Scientist: A loop glycine sits just before a leucine-rich helix at this site on bacterioferritin, the bacterial iron-storage protein.

The target is: MDKETLIEGLNRDLAGEYRAILQYLQHSYMLKGLERLTLGELFKKFAIGEMKHAEFLAEKIVALGGVPTVTPLSIVQPTTAREMLQANLAAERQAIADYKERADQAEEYGDEGLEVELEEIMAEETRHAEELEKLLGG

The starting minibinder is: DDDDDDEIDEERRRMSREDREMLEEFMRIQEELERMPPGGDPEAKAKVAEKFEELRIALVRYALRQEQ

This is the structural model for those sequences.
């Protein structure tokens, strides 16, 4: 595992985190009525958690000699709460897969501290996915 | 605030008594959790948060059924 490949992967994860922040916040703003009451604060809370992940990733990329991306992945902007939950669940599942791959890369690179931190982030994203699944009925 | 209150009031009129009780309890617990100090009793906070999440799940599933 070379450093440039690890930096590229971390930057992909960072772009995903920025997308998650924007997507959760935008969805929270667009919700109305009972759905806003029950989901709005939850989505904002998840967005705040993603901001902490983005900070960690950006600082690590700089420490490795890279430049943190400022370009998020594209958000999904549906108009119904069901579609918002589905879109956020899909994003969480992608993040889980990406962090698993990144943790494996960090181990291969020989940075055990980074591996542990990425696995902890992956576990948090897994809890988010499970919560979204329960809300959707599954 | 007033826009959301109107929509919630309309929903209350359509809800069964059991669903309205869940909504009222959810709102009370939400305020309780917002007022809890960060360094309080973690076991008591966890118990309250667990009930909150149960109510959220039930209310969200109710809401999703109404949108269909």
């Amino acid at each position: 595992m070379d450093k440039e490949t690890l930096i590229e992967g971390l930057n992909r994860d960072l772009a995903g985190e920025y997308r998650a922040i924007l997507q959760y916040l935008q969805h929270s703003y667009m919700l109305k009525g009972l759905e806003r009451l029950t989901l709005g604060e939850l989505f904002k809370k998840f967005a705040i958690g993603e901001m902490k992940h983005a900070e960690f990733l950006a600082e690590k990329i700089v420490a490795l000699g890279g430049v943190p991306t400022v370009t998020p992945l594209s958000i999904v902007q549906p108009t119904t709460a069901r579609e918002m939950l589905q879109a956020n669940l899909a994003a969480e599942r992608q993040a889980i897969a990406d962090y698993k791959e990144r943790a494996d890369q960090a181990e291969e690179y020989g940075d055990e501290g980074l591996e542990v931190e990425l696995e902890e982030i992956m576990a948090e994203e897994t809890r988010h996915a499970e919560e979204l699944e329960k809300l959707l009925g599954g | 605030d007033d826009d959301d209150d109107d929509e919630i009031d309309e929903e209350r009129r359509r809800m069964s008594r059991e669903d309205r009780e869940m909504l009222e309890e959810f709102m009370r617990i939400q305020e309780e959790l917002e007022r809890m100090p960060p360094g309080g009793d973690p076991e008591a906070k966890a118990k309250v948060a667990e009930k909150f999440e149960e109510l959220r799940i039930a209310l969200v599933r109710y809401a999703l059924r109404q949108e269909q």

Colleague: Every structure and binding effect here comes from a model, with nothing measured.

Scientist: The first round changes the binder's D to G at position 6, M to F at 15 and A to M at 63. What happens?

Colleague: D6 has no steady contact, M15 grazes target L34, and A63 rests against target L34 and E35. Predicted binding is far weaker. M63 reaches target T38 and F15 meets target L34, but binder I8, Y62 and L64 lose contacts. No single cause is isolated, and the start remains the baseline.

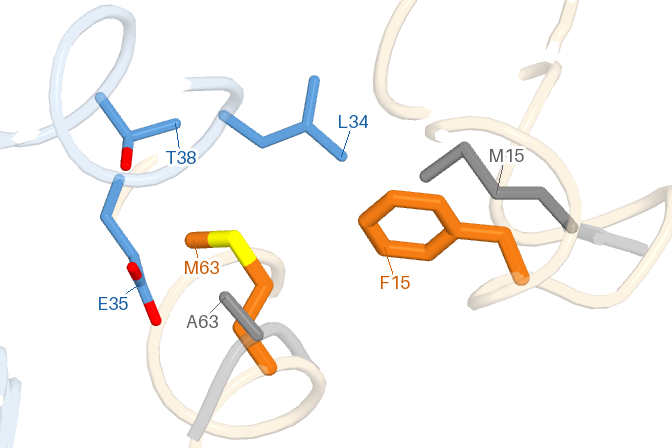
Binder A to M at 63 and M to F at 15 near target L34, E35 and T38, with old side chains gray, new ones orange and the target blue. Only one of the repeated predictions is pictured each time, with dashes for its possible hydrogen bonds; the text counts only contacts that most of the models share.

Scientist: E to R at position 11, with F to H at 26?

Colleague: E11 brushes target L34; F26 covers target L37 and T38. This is predicted to bind far worse. R11 pairs with target E35, but H26 loses target L37, which probably prefers a nonpolar ring.

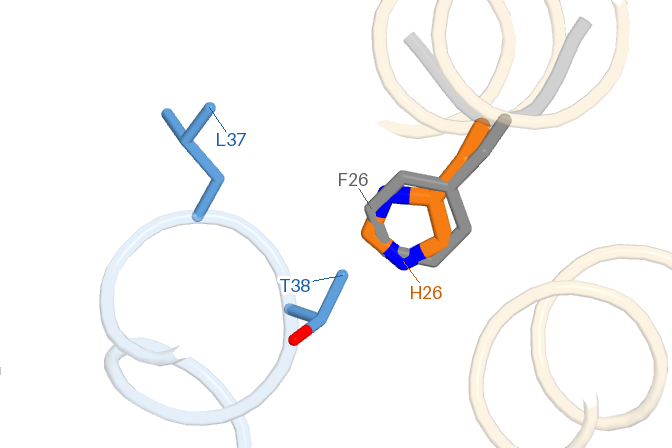
Binder F to H at 26 beside target L37 and T38.

Scientist: R to Q at position 61, and E to Q at 67?

Colleague: R61 hydrogen-bonds to target K134's backbone and touches target G137; E67 lies near the like-charged target E35. Predicted binding is about unchanged, so the baseline stays. Q61 keeps the backbone bond, suggesting it needs no charge.

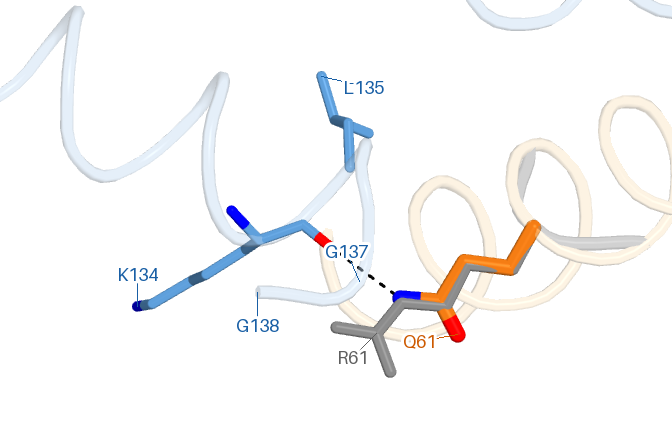
Binder R to Q at 61 near target K134 and G137.

Scientist: What about E to L at position 7, M to R at 27 and A to M at 63?

Colleague: The old residues touch target G33, L37, and L34 with E35, respectively. This is predicted to bind better and becomes the baseline. L7 lies against target K32 and G33, R27 retains target L37, and M63 adds target T38. Extra packing may help, though M63 also appears in the weaker first round and cannot take sole credit.

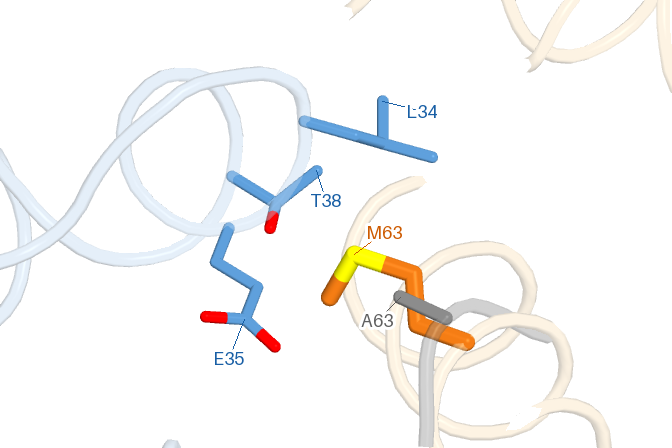
Binder A to M at 63 beside target L34, E35 and T38.

Scientist: From there, L to K at position 59 and M to Y at 63?

Colleague: Both touch target T38, and M63 also meets target L34 and E35. The variant is much less likely to bind, by the model, and has no reliable placement. A charge and a bulky ring may fit this patch poorly.

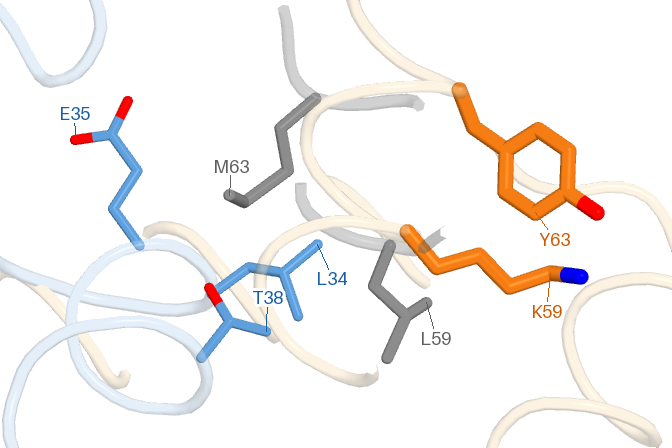
Binder M to Y at 63 and L to K at 59, overlaid on the baseline pose near target L34, E35 and T38.

Scientist: I to T at position 8, with E to Q at 67?

Colleague: I8 contacts target G33 and L37; E67 now forms a salt bridge with target R82. Predicted binding is far weaker. Q67 bonds to target E35 instead, T8 disengages, the pose shifts, and binder D4 loses its contacts. I8 may brace the first helix.

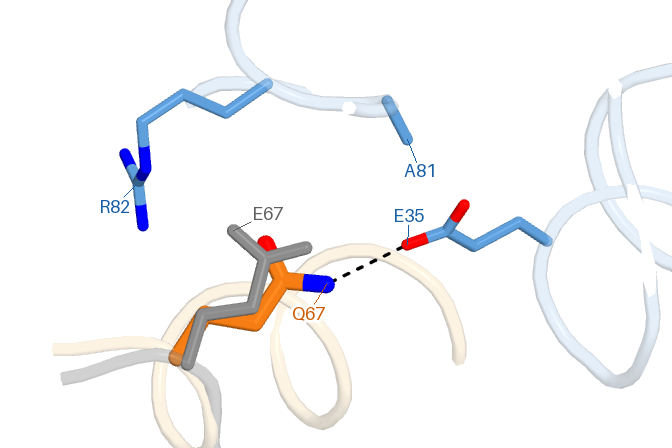
Binder E to Q at 67 near target E35 and R82.

Scientist: And D to N at position 4, plus L to Q at 23?

Colleague: D4 bonds to target G33's backbone and pairs with target R36; L23 skims target L34 and L37. This is predicted to bind much worse. Q23 meets target L34, and N4 keeps the backbone bond but loses the salt bridge, plausibly an important anchor.

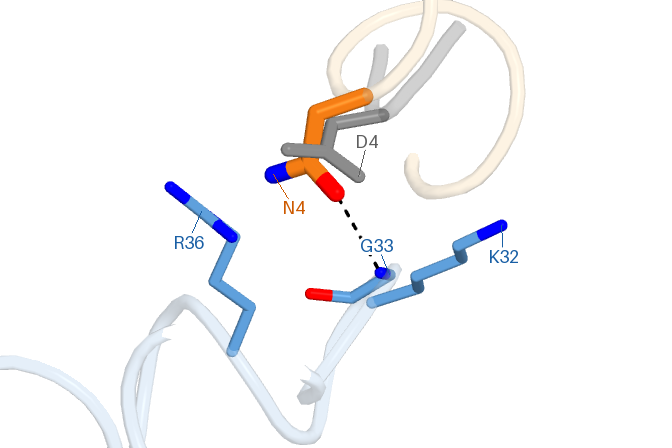
Binder D to N at 4 beside target G33 and R36.

Scientist: D to K at position 4, I to S at 8 and Q to R at 30?

Colleague: D4 and I8 hold target G33, R36 and L37 between them; Q30 grazes target L37 and E41. Predicted binding is weaker. K4 puts positive charge beside target R36, S8 loses contact, and R30 only brushes target L37. Repulsion and lost packing probably contribute.

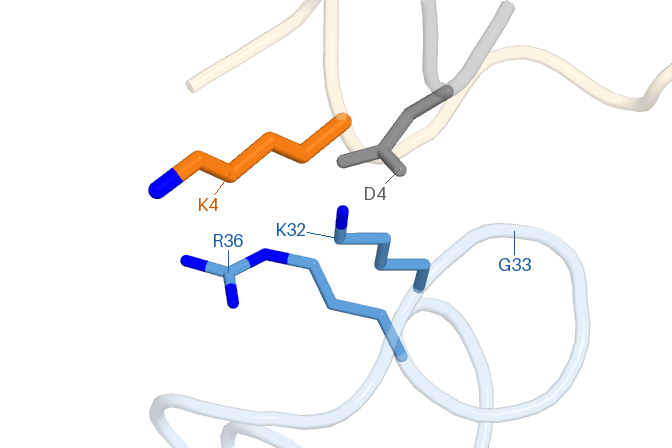
Binder D to K at 4 near target G33 and R36.

Scientist: How about D to M at position 19, Q to R at 30 and E to Q at 67?

Colleague: D19 has no steady partner, Q30 has those light contacts, and E67 pairs with target R82. By the model, binding is far less likely. No dependable pose emerges, so contacts cannot explain why.

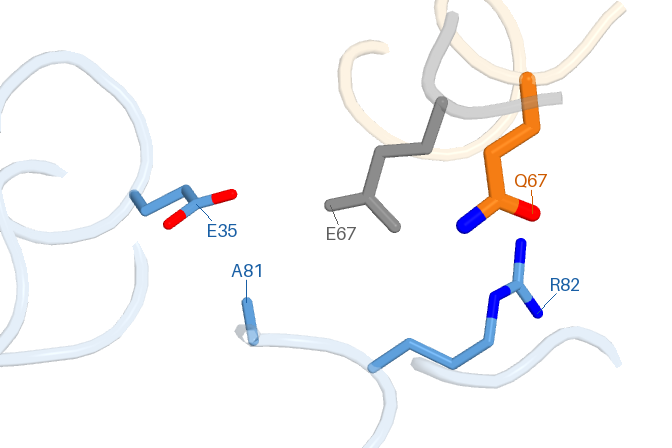
Binder E to Q at 67, superimposed on the baseline pose near target E35 and R82.

Scientist: I to V at position 8, R to H at 56 and L to F at 59?

Colleague: I8 meets target G33 and L37. R56 bonds to target T38's backbone and lies along target L42 and L135, while L59 touches target T38. Predicted binding is much weaker, with placement uncertain. Histidine may lack arginine's reach, and phenylalanine may crowd the site.

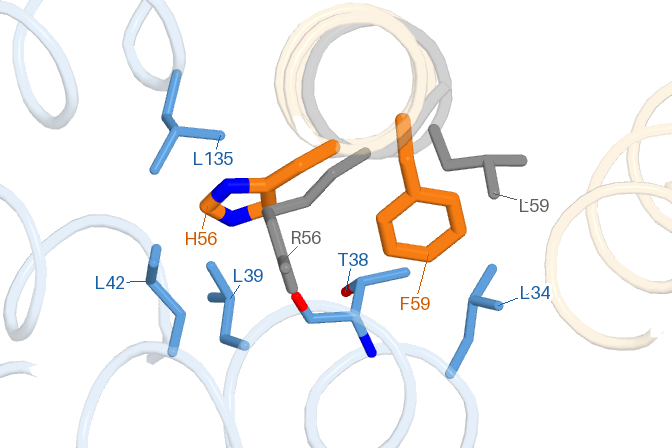
Binder R to H at 56 and L to F at 59, overlaid on the baseline pose near target T38, L42 and L135.

Scientist: I to V at position 8 again, with I to D at 57?

Colleague: I8 has those same partners; I57 leans on target K134. This is predicted to bind worse. V8 trades target L37 for L34, D57 approaches target E131, and binder R56 loses its backbone bond. Repulsion and altered packing may outweigh new salt bridges elsewhere.

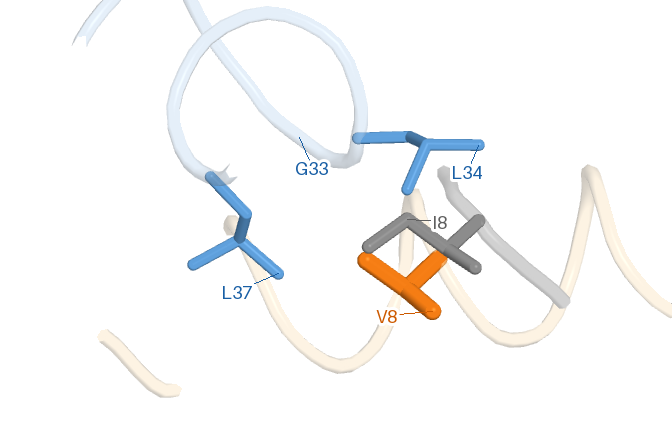
Binder I to V at 8 beside target G33, L34 and L37.

Scientist: R to I at position 56, V to N at 60 and L to D at 64?

Colleague: R56 holds target T38, L42 and L135, V60 meets target L39 and L135, and L64 meets target R82 and L136. The model makes binding far less likely and finds no trustworthy arrangement. Polar groups facing leucines are probably costly, as is removing arginine's hydrogen bond.

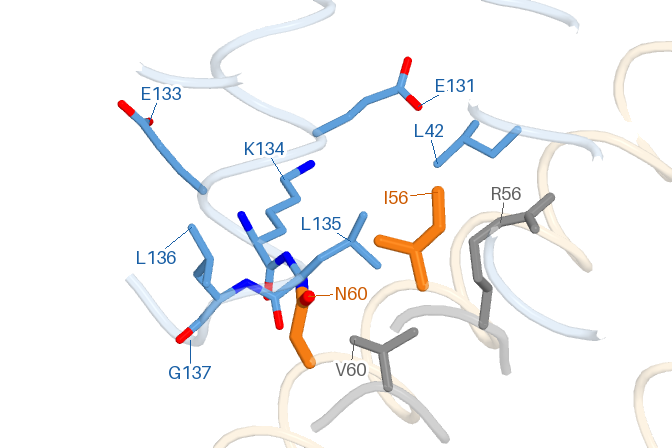
Binder R to I at 56 and V to N at 60, laid over the baseline pose near target L42 and L135.

Scientist: E to R at position 11, with M to S at 63?

Colleague: E11 skims target L34; M63 spans target L34, E35 and T38. Predicted binding is far weaker. S63 bonds to target E35 but loses target T38, R11 has no steady partner, and binder D4 lets go. Both rounds containing R11 fare poorly, so serine may not be solely responsible.

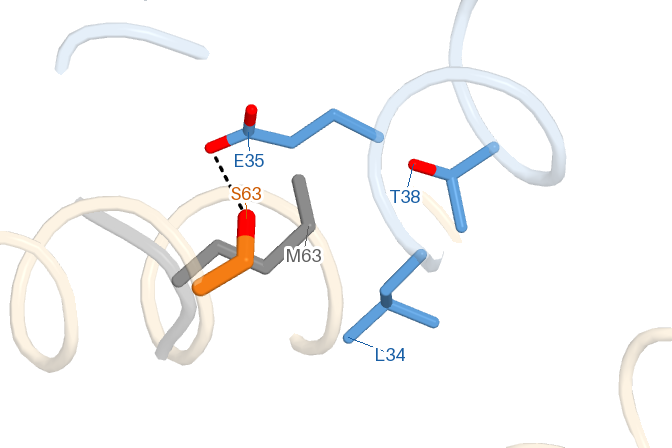
Binder M to S at 63 near target L34, E35 and T38.

Scientist: M to K at position 22, and E to R at 34?

Colleague: Neither old residue steadily touches the target. Predicted binding is stronger, and both mutations join the baseline. Binder R34 forms a salt bridge with target E41, while binder Q30 settles against that glutamate and bonds to target L37's backbone. K22 remains unengaged, so the bridge is the likelier cause, though it isn't isolated.

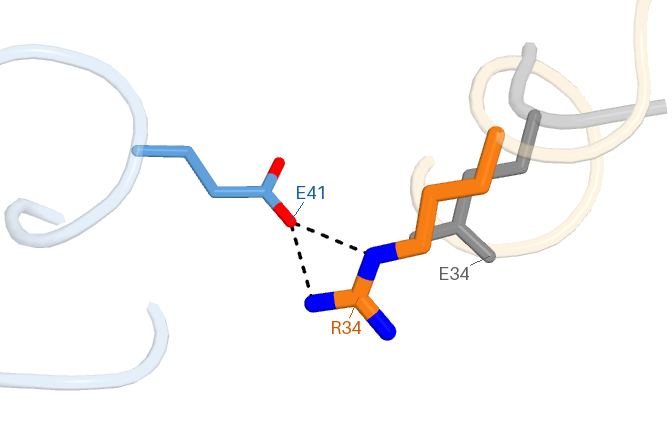
Binder E to R at 34 with target E41.

Scientist: D to N at position 1, P to G at 37 and R to N at 61?

Colleague: Only R61 has steady contacts, with target K134 and G137. This is predicted to bind about equally well, and the baseline stands. N1 brushes target R36 and N61 loses the backbone bond, suggesting that bond is dispensable.

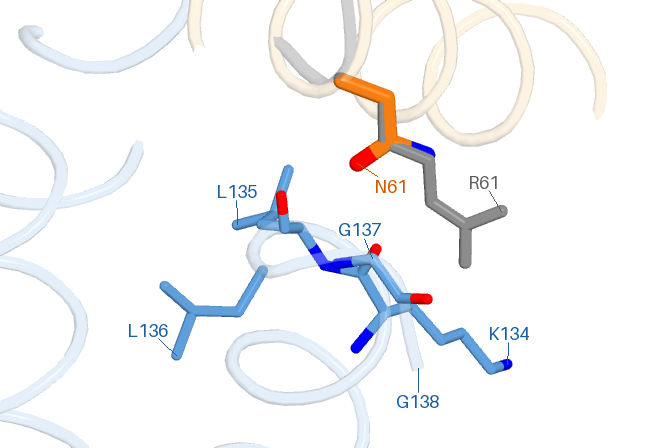
Binder R to N at 61 near target K134 and G137.

Scientist: I to S at position 8, R to N at 61 and E to Q at 67?

Colleague: I8 touches target G33 and L37, R61 bonds to target K134, and E67 neighbors target E35. This is predicted to bind far worse. N61 and Q67 bond to target G137 and E35, but S8 disengages, and binder D4 and L7 lose target G33. Since changes at 61 and 67 are tolerated in some rounds, losing I8 seems the likeliest cause.

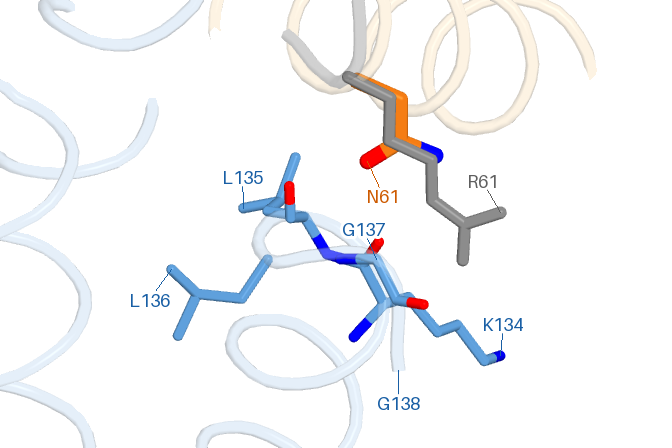
Binder R to N at 61 beside target K134 through G138.

Scientist: D to G at position 6, L to V at 23 and A to E at 49?

Colleague: D6 and A49 lack steady contacts; L23 grazes target L34 and L37. Predicted binding is weaker. V23 meets target L34, but binder D4 loses its salt bridge. Glycine may loosen the first helix.

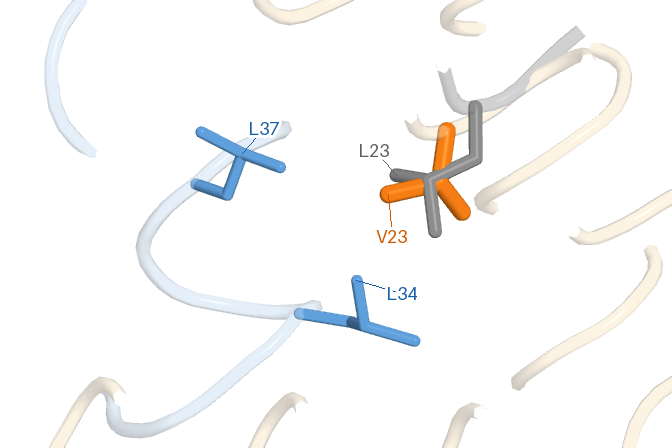
Binder L to V at 23 near target L34 and L37.

Scientist: Which design comes out best overall?

Colleague: The one carrying E to L at position 7, M to K at 22, M to R at 27, E to R at 34 and A to M at 63. It is predicted to bind better than the start, with a confidently modelled interface.

Its sequence is: DDDDDDLIDEERRRMSREDREKLEEFRRIQEELRRMPPGGDPEAKAKVAEKFEELRIALVRYMLRQEQ

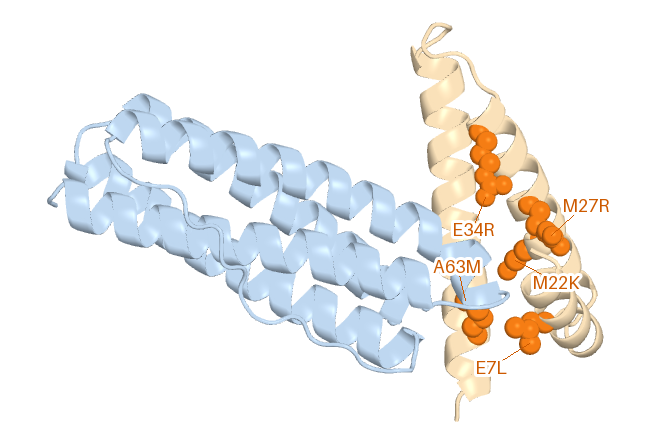
The final complex, with the target pale blue, the binder pale orange and side chains differing from the start as orange spheres.

Scientist: So what does this target want?

Colleague: Mutations come in groups, so individual roles are inferred. On the binder's first helix, the predictions favor an acid at 4 for target R36, with leucine at 7 and isoleucine at 8 against target G33. On the second, they favor a nonpolar ring at 26 over target L37 and a positive charge at 34 for target E41. On the third, they favor arginine at 56 reaching target T38's backbone, and aliphatic side chains at 57, 59, 60, 63 and 64 along the leucine-rich surface. Position 61 looks tolerant. They disfavor shrinking position 8, removing the acid at 4, and putting charges, small polar groups or bulky rings into that aliphatic strip.